Mutating a nanobody against an Arenibacter heavy-metal-associated domain

The target is a heavy-metal-associated domain-containing protein from Arenibacter.

Target sequence: MWAVAKIQHLKTDADRLKIIRNLNRILDIRVVDVDVLEGKLFFRYKNSFAFEQAKRELYRIGYPMITYTRSGEPNESTDQSYWT

Starting nanobody, numbered sequentially rather than by an antibody scheme: QVQLQESGGGLVQPGGSLRLSCAASGFTVSDYTMGWFRQAPGKEREFVAASLGRIPYTNYADSVKGRFTISTDNAKNTVYLQMNSLNSGDTAVYYCAALRRIGVNRYRPENYDYWGQGTQVTVSS

In silico complex, binder last:
């Protein structure tokens, strides 16, 4: 499963590094990219619990998700074959 | 053993189109962030387009949005750059590049691990 999230206060390389360091502590989260120009975070997650854990952690460190798009939600069995 | 080979460059009139190809070997393009960069004479290499590969996401430099399209053919392990509505500002050597590292800035050429040789695109009036 993967997500793209618009992140509040993501403006600099320092913000990017802080987000990466804190999300790398979450076992079932895999950061794909952090785009400071668009203020977006791209990540993969194992399950809905891991997604909510990433959302809470981002809020805790001062970089809350504003909006997000998720794919590979569990009710799409064919979608599981699209995500590696 | 990793190789990227660009092709499809050439001379084109303003308003014309070209399709660049980048054949990859030694790795699977869908596992990498694949990028296109360009370099005009006397200028630094600049970002053109990227495909994240691991998720279905592409993005473009503002100067090429709506005119250029990055795509991949996983069966051929090849990345394309379709360039439409070309103008003189698009004249440059175009480079294909691959980025393996997770969580790095894909707009910066120094973060890319592998590069092709470049293909010349010239837009003349």
């Amino acid at each position: 499963m993967w997500a793209v999230a618009k992140i509040q206060h993501l403006k600099t390389d320092a913000d990017r590094l802080k987000i990466i360091r804190n999300l790398n502590r979450i076992l079932d989260i895999r950061v794909v990219d952090v785009d400071v120009l668009e203020g977006k975070l791209f990540f993969r997650y194992k399950n809905s619990f891991a997604f909510e854990q990433a959302k809470r952690e981002l809020y805790r460190i001062g970089y809350p998700m504003i909006t997000y798009t998720r794919s590979g939600e569990p009710n799409e069995s064919t979608d599981q074959s699209y995500w590696t | 053993q990793v190789q990227l080979q660009e092709s499809g460059g050439g001379l084109v009139q303003p308003g014309g189109s070209l399709r660049l190809s980048c054949a990859a070997s030694g790795f699977t393009v869908s596992d990498y962030t694949m990028g296109w960069f360009r370099q005009a004479p006397g200028k630094e290499r600049e970002f053109v387009a990227a495909s994240l590969g691991r998720i279905p996401y592409t993005n473009y430099a503002d100067s090429v949005k709506g005119r250029f399209t990055i795509s991949t053919d996983n069966a051929k392990n090849t990345v394309y750059l379709q360039m439409n509505s070309l103008n003189s500002g698009d004249t440059a050597v175009y480079y294909c590049a691959a980025l393996r590292r997770i969580g790095v800035n894909r707009y910066r050429p120094e973060n890319y691990d592998y590069w092709g040789q470049g293909t010349q695109v010239t837009v003349s009036s």

Every structure and binding outcome here comes from computation, not from experiment.

Problem: With the starting nanobody as the baseline, what do Tyr57→Phe in CDR2 and Tyr107→Leu in CDR3 do?

Solution: The pair comes out behind in the prediction and is dropped. It removes a hydroxyl from one loop and an aromatic ring with its hydroxyl from the other, but neither design can be placed reliably on the target, so contacts cannot explain the result.

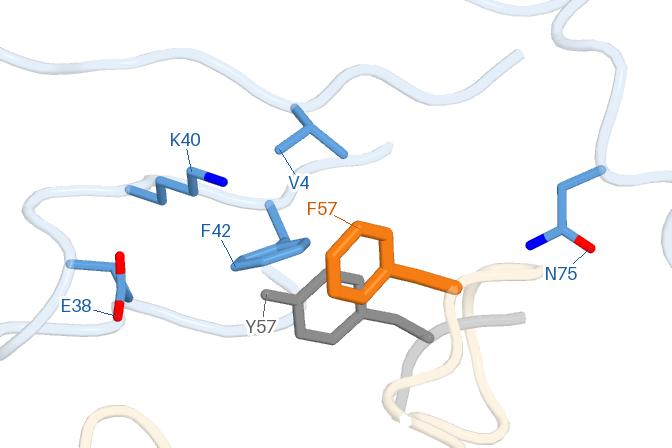
Tyr57→Phe near target Val4, Glu38, Lys40 and Phe42, with the old side chain gray, the new one orange and target residues blue. Here and below, any dashes link polar atoms that lie close in one sampled model; some don't hold up in repeat predictions, and the text doesn't count them.

Problem: How does Arg106→Asn in CDR3 fare?

Solution: Predicted affinity decreases, so Arg106 stays. A long, positive side chain gives way to a short, neutral one, though with both poses uncertain, no lost partner can be named.

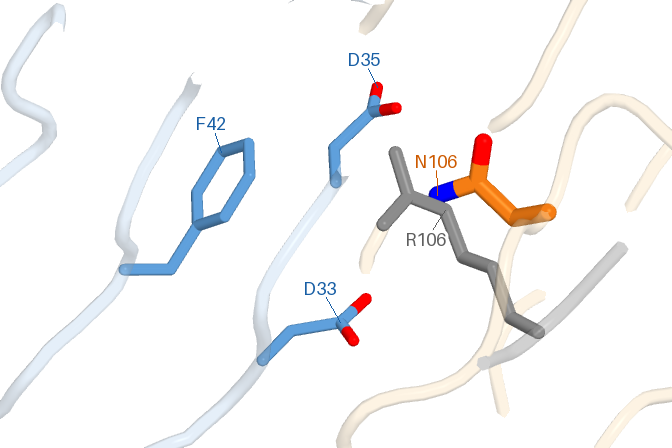
Arg106→Asn with target Asp33, Asp35 and Phe42.

Problem: What follows from Arg54→Glu in CDR2?

Solution: Predicted affinity increases, and Glu54 enters the baseline. The nanobody now has a well-defined pose, in which Glu54 forms a salt bridge with target Arg30, rests against Val32 and makes a backbone hydrogen bond with Arg44. Reversing the charge near these target arginines probably turns repulsion into attraction.

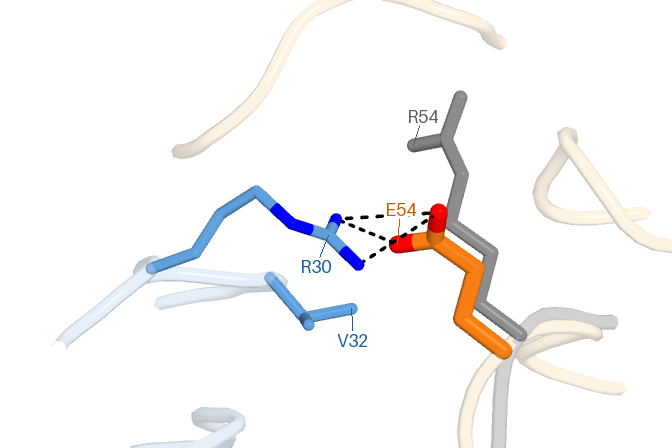
Arg54→Glu with target Arg30 and Val32.

Problem: What happens with Pro56→Gly in CDR2 and Gly103→Tyr in CDR3?

Solution: This step is computed to be unfavorable and is discarded. In the baseline, Pro56 lies against target Trp2, and Gly103 makes a backbone hydrogen bond to target Arg16; the mutant has no dependable pose. Loosening CDR2 or crowding CDR3 could each be responsible.

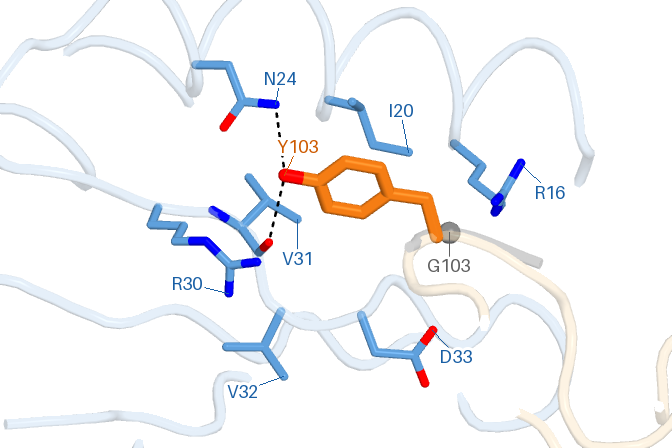
Gly103→Tyr with target Arg16, Ile20, Asn24 and Arg30 through Asp33.

Problem: What is the effect of Leu52→Arg in CDR2?

Solution: The mutant falls behind in the prediction, and Leu52 remains. Leucine meets the ring of target Phe42, whereas arginine leaves the pose unresolved. A charged group seems poorly suited to this hydrophobic contact.

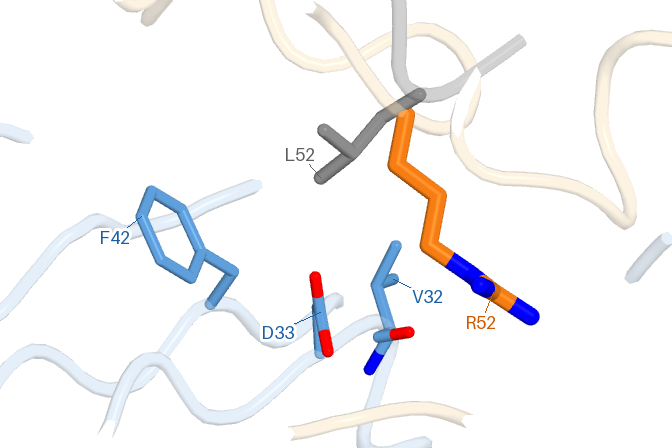
Leu52→Arg with target Val32, Asp33 and Phe42.

Problem: How does Gly103→Tyr fare when paired with Pro56→Glu?

Solution: Predicted affinity decreases, leaving the baseline unchanged. The arrangement that puts Pro56 on target Trp2 and Gly103 by target Arg16 is no longer found reliably. Tyr103 is common to both attempts at these positions, but so is the loss of proline, so neither can be singled out.

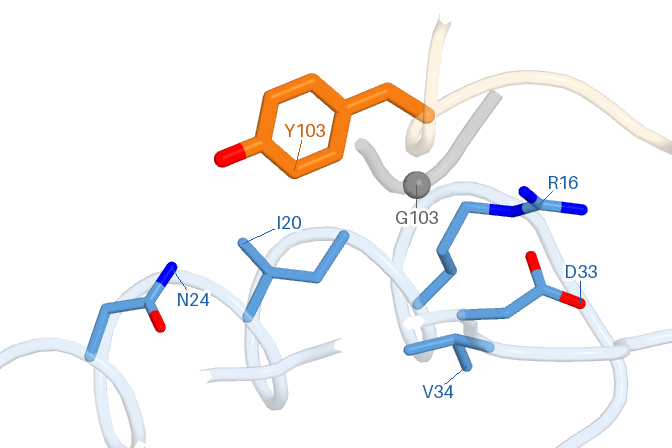
Gly103→Tyr with target Arg16, Ile20, Asn24, Asp33 and Val34.

Problem: What comes of Pro56→Val together with Arg106→His?

Solution: The pair comes out far behind in the prediction and is set aside. Baseline Arg106 forms salt bridges with target Asp33, Asp35 and Glu38, while the mutant lacks a settled pose. Histidine, shorter and mostly neutral, probably serves this acidic patch poorly, although replacing the proline beside target Trp2 may also cost something.

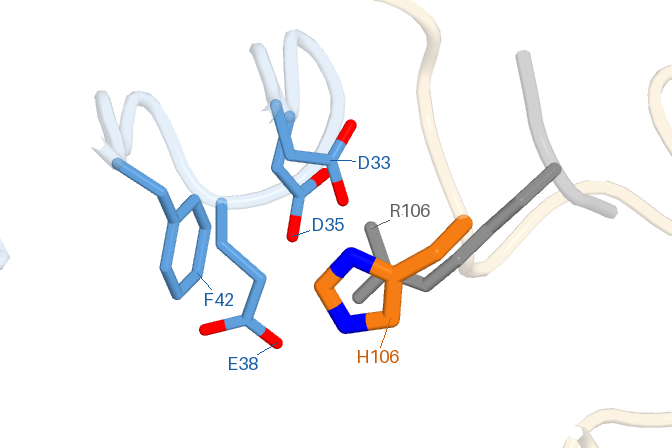
Arg106→His with target Asp33, Asp35, Glu38 and Phe42.

Problem: What does Val104→Gln in CDR3 do?

Solution: Predicted affinity is about the same, and the baseline keeps valine. Val104 only grazes target Asp33, and glutamine just brushes Arg16 and Asp33. So light a contact may explain why either a hydrophobic or a neutral polar side chain serves.

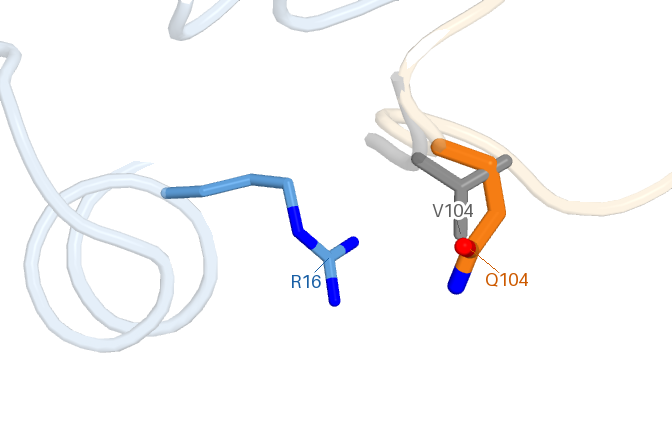
Val104→Gln with target Arg16, the old binder laid onto the new pose.

Problem: How do Tyr57→Ile and Gly103→Ser fare together?

Solution: They are computed to be strongly unfavorable, and neither is kept. Baseline Tyr57 sits against target Val4 and Phe42 while hydrogen bonding to Glu38 and Lys40; the mutant cannot be placed with confidence. Isoleucine has neither ring nor hydroxyl, and serine may disturb the backbone near target Arg16, but their effects are not separated.

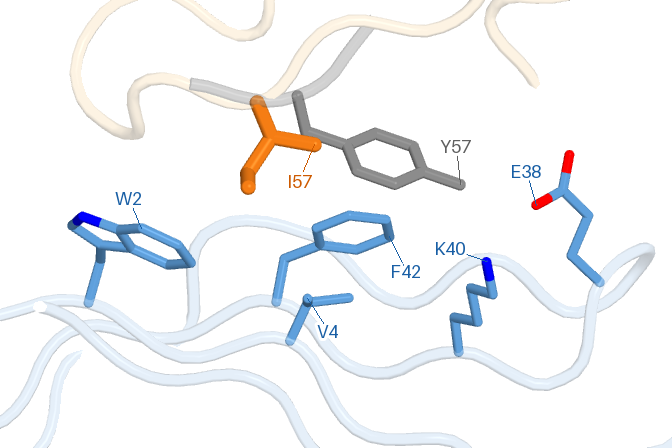
Tyr57→Ile with target Trp2, Val4, Glu38, Lys40 and Phe42.

Problem: What about Leu52→Ile and Tyr57→Met, both in CDR2?

Solution: Predicted affinity decreases sharply, so the baseline stands. Both original residues touch target Phe42, and replacing them makes the pose uncertain. Hydrophobicity alone appears insufficient: isoleucine branches differently from leucine, and methionine lacks the hydroxyl that suits target Glu38 and Lys40.

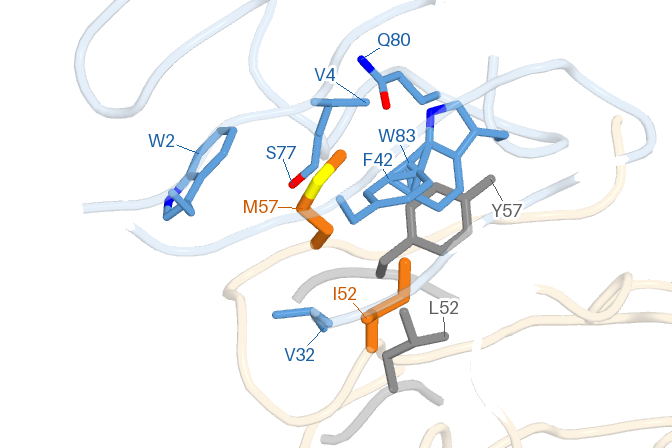
Tyr57→Met and Leu52→Ile with target Trp2, Val4, Val32, Phe42 and Trp83.

Problem: What results from Ile102→Leu with Val104→Gln in CDR3?

Solution: The pair comes out ahead in the prediction and becomes the baseline. Ile102 leans on target Val32, whereas Leu102 leans on Arg30, and binder Gly103 gains a backbone-to-backbone hydrogen bond with Val32. Binder Glu54 moves its salt bridge from target Arg30 to Arg44, packing there but losing its backbone hydrogen bond, and binder Ile55 leaves target Phe43.

Gln104 still only skims target Arg16 and Asp33 and was neutral alone, which points to Leu102, by itself or in combination. Moving the side-chain branch away from the backbone may let the loop pair with the target strand.

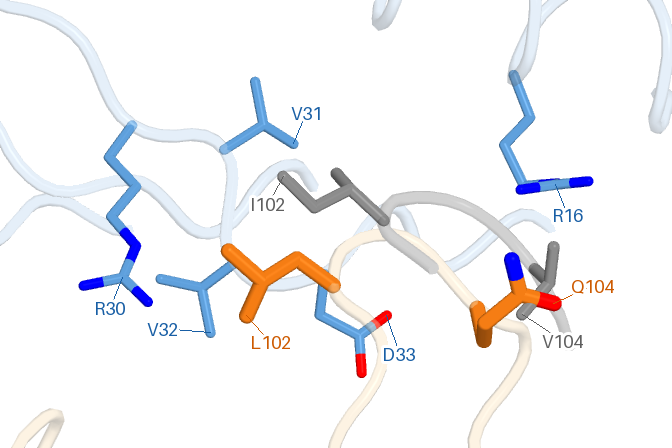
Ile102→Leu and Val104→Gln with target Arg16 and Arg30 through Asp33.

Problem: How does the design respond to Thr58→Asn in CDR2 and Gln104→Arg in CDR3?

Solution: This step is computed to be unfavorable and is not adopted. The contacts do not show why: position 58 has no lasting partner either way, and position 104 remains at the fringe of target Arg16 and Asp33. Repulsion between the new arginine and Arg16 is one possibility.

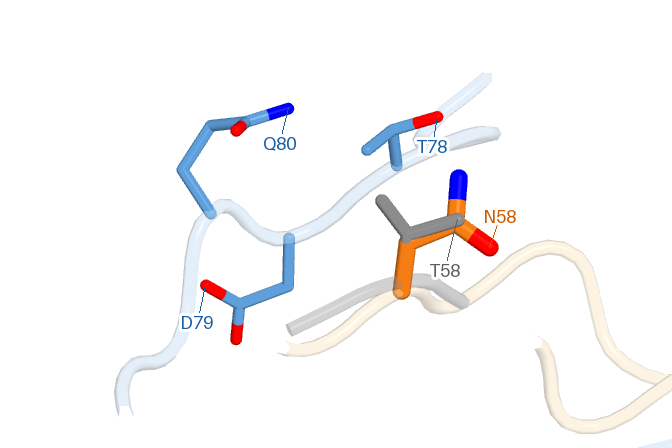
Thr58→Asn with target Thr78, Asp79 and Gln80.

Problem: What do Leu52→Tyr and Asn59→Met in CDR2 do?

Solution: Predicted affinity decreases greatly, and both are dropped. Tyr52 keeps the contact with target Phe42 and adds packing and a hydrogen bond to Asp33, while position 59 trades a faint contact with target Glu38 for one with Asp35. Binder Tyr57 gains target Val4 but loses its hydrogen bond to Glu38, and binder Glu54 loses its packing and salt bridge with target Arg44. The new contacts seem to displace more valuable ones.

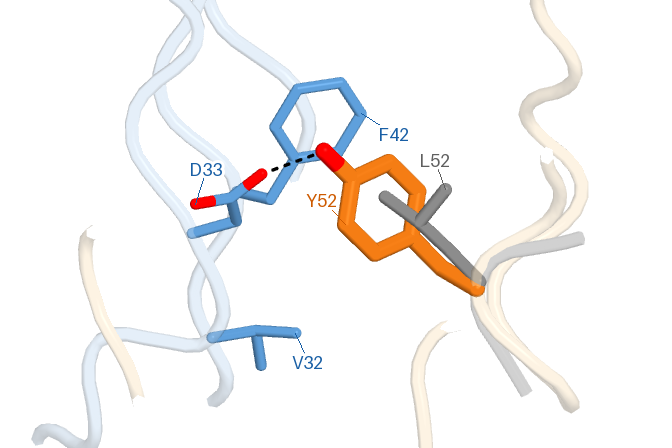
Leu52→Tyr with target Val32, Asp33 and Phe42.

Problem: Where do Thr58→Tyr and Tyr107→Arg leave the design?

Solution: It lands far behind in the prediction, so the baseline holds. Tyr107 hydrogen bonds to target Asp35 and lies against Asp35 and Leu37; arginine instead forms salt bridges with Asp35 and Glu38. Meanwhile binder Arg106 loses its Glu38 salt bridge and Asp35 packing, and binder Tyr57 loses its Glu38 hydrogen bond, suggesting competition for the same acids. Tyr58 adds only glancing contacts with target Thr78, Gln80 and Trp83, and its share is unknown.

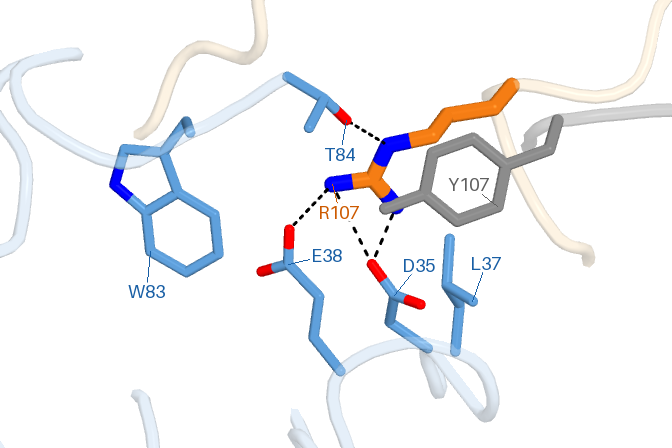
Tyr107→Arg with target Asp35, Leu37, Glu38, Trp83 and Thr84.

Problem: What is the result of Tyr57→Lys with Tyr107→Lys?

Solution: The combination is computed to be highly unfavorable and is rejected. The tyrosines combine hydrogen bonding with packing on target Phe42 and Leu37, respectively, while the lysines yield no clear pose. Positive charge near the target's acids apparently cannot replace those roles.

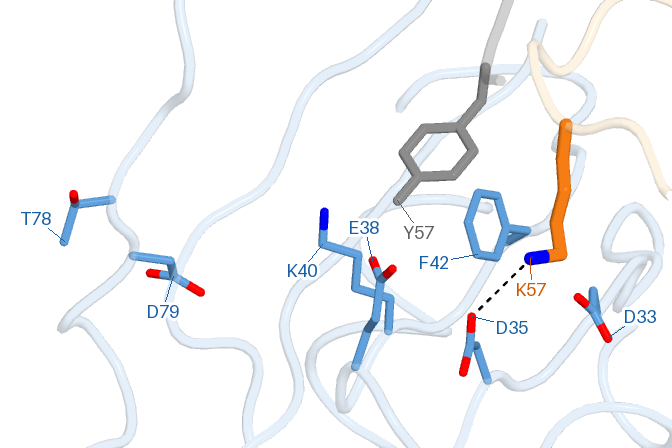
Tyr57→Lys with target Asp33, Asp35, Glu38, Lys40 and Phe42.

Problem: How does Tyr57→Asn fare on its own?

Solution: Predicted affinity decreases steeply, and Tyr57 stays. The pose becomes uncertain, and this single mutation ties the loss to position 57. Asparagine can hydrogen bond, but is probably too short to reach target Glu38 and Lys40 while covering Phe42 as tyrosine does.

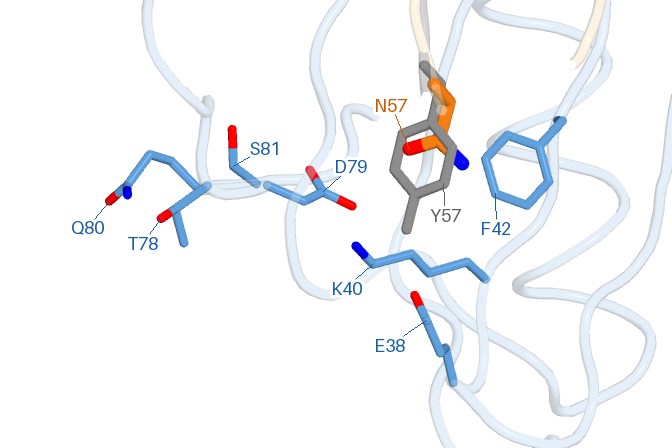
Tyr57→Asn with target Glu38, Lys40, Phe42 and Thr78 through Ser81.

Problem: What happens with Arg101→Gln and Arg108→Ser in CDR3?

Solution: The pair comes out far ahead in the prediction and joins the baseline. Neither arginine has a consistent target partner. Gln101 now settles against target Val32, Ser108 remains unengaged, and binder Glu54 loses its packing on target Arg44 but keeps the salt bridge. The gain may reflect the new contact or less positive charge facing the target's arginines, and neither mutation is tested alone.

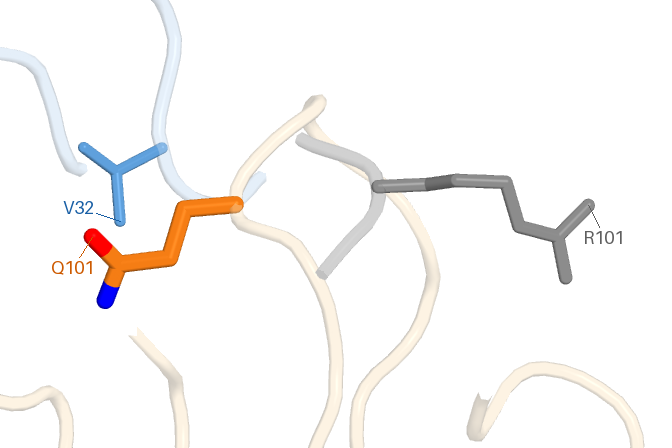
Arg101→Gln with target Val32, the old binder laid onto the new pose.

Problem: What is the effect of Tyr107→Met?

Solution: It is computed to be strongly unfavorable, so Tyr107 is retained. Methionine holds no stable contact where tyrosine engages target Asp35 and Leu37, and the pose shifts. This site appears to need both a packing surface and a hydrogen-bonding group.

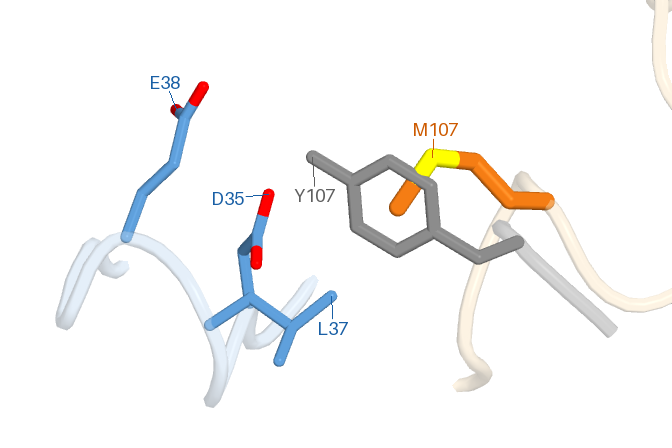
Tyr107→Met with target Asp35, Leu37 and Glu38.

The best design carries Arg54→Glu, Arg101→Gln, Ile102→Leu, Val104→Gln and Arg108→Ser, and comes out far ahead of the start in the prediction.

Final sequence: QVQLQESGGGLVQPGGSLRLSCAASGFTVSDYTMGWFRQAPGKEREFVAASLGEIPYTNYADSVKGRFTISTDNAKNTVYLQMNSLNSGDTAVYYCAALRQLGQNRYSPENYDYWGQGTQVTVSS

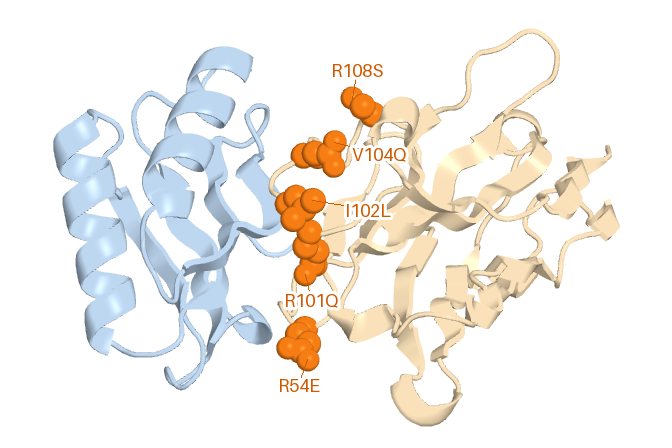
The whole final complex, with the target pale blue, the binder pale orange and side chains that differ from the start as orange spheres.

The predictions favor a binder that covers the target's hydrophobic strand residues and matches the local charges around them. In CDR2, that means leucine at 52 against target Phe42, an acid at 54 facing target Arg44, and tyrosine at 57, hydrogen bonding to target Glu38 and Lys40 while touching Phe42 and Trp83. Binder Ile55, never varied, and Pro56 add hydrophobic contact around target Trp2.

In CDR3, they favor arginine at 106 for target Asp33, Asp35 and Glu38, and tyrosine at 107 for target Asp35 and Leu37. Glycine at 103, next to leucine at 102, offers its backbone to target Arg16 and Val32. Neutral Gln101 and Ser108 are preferred as a pair to arginines, and position 104 tolerates valine or glutamine.

The predictions argue against replacing either interface tyrosine, putting arginine at 52 or 54, and adding positive charge merely because the target has an acidic patch. Bulk at 52 or 103 and loss of Pro56 also look risky, though that evidence comes mostly from paired mutations.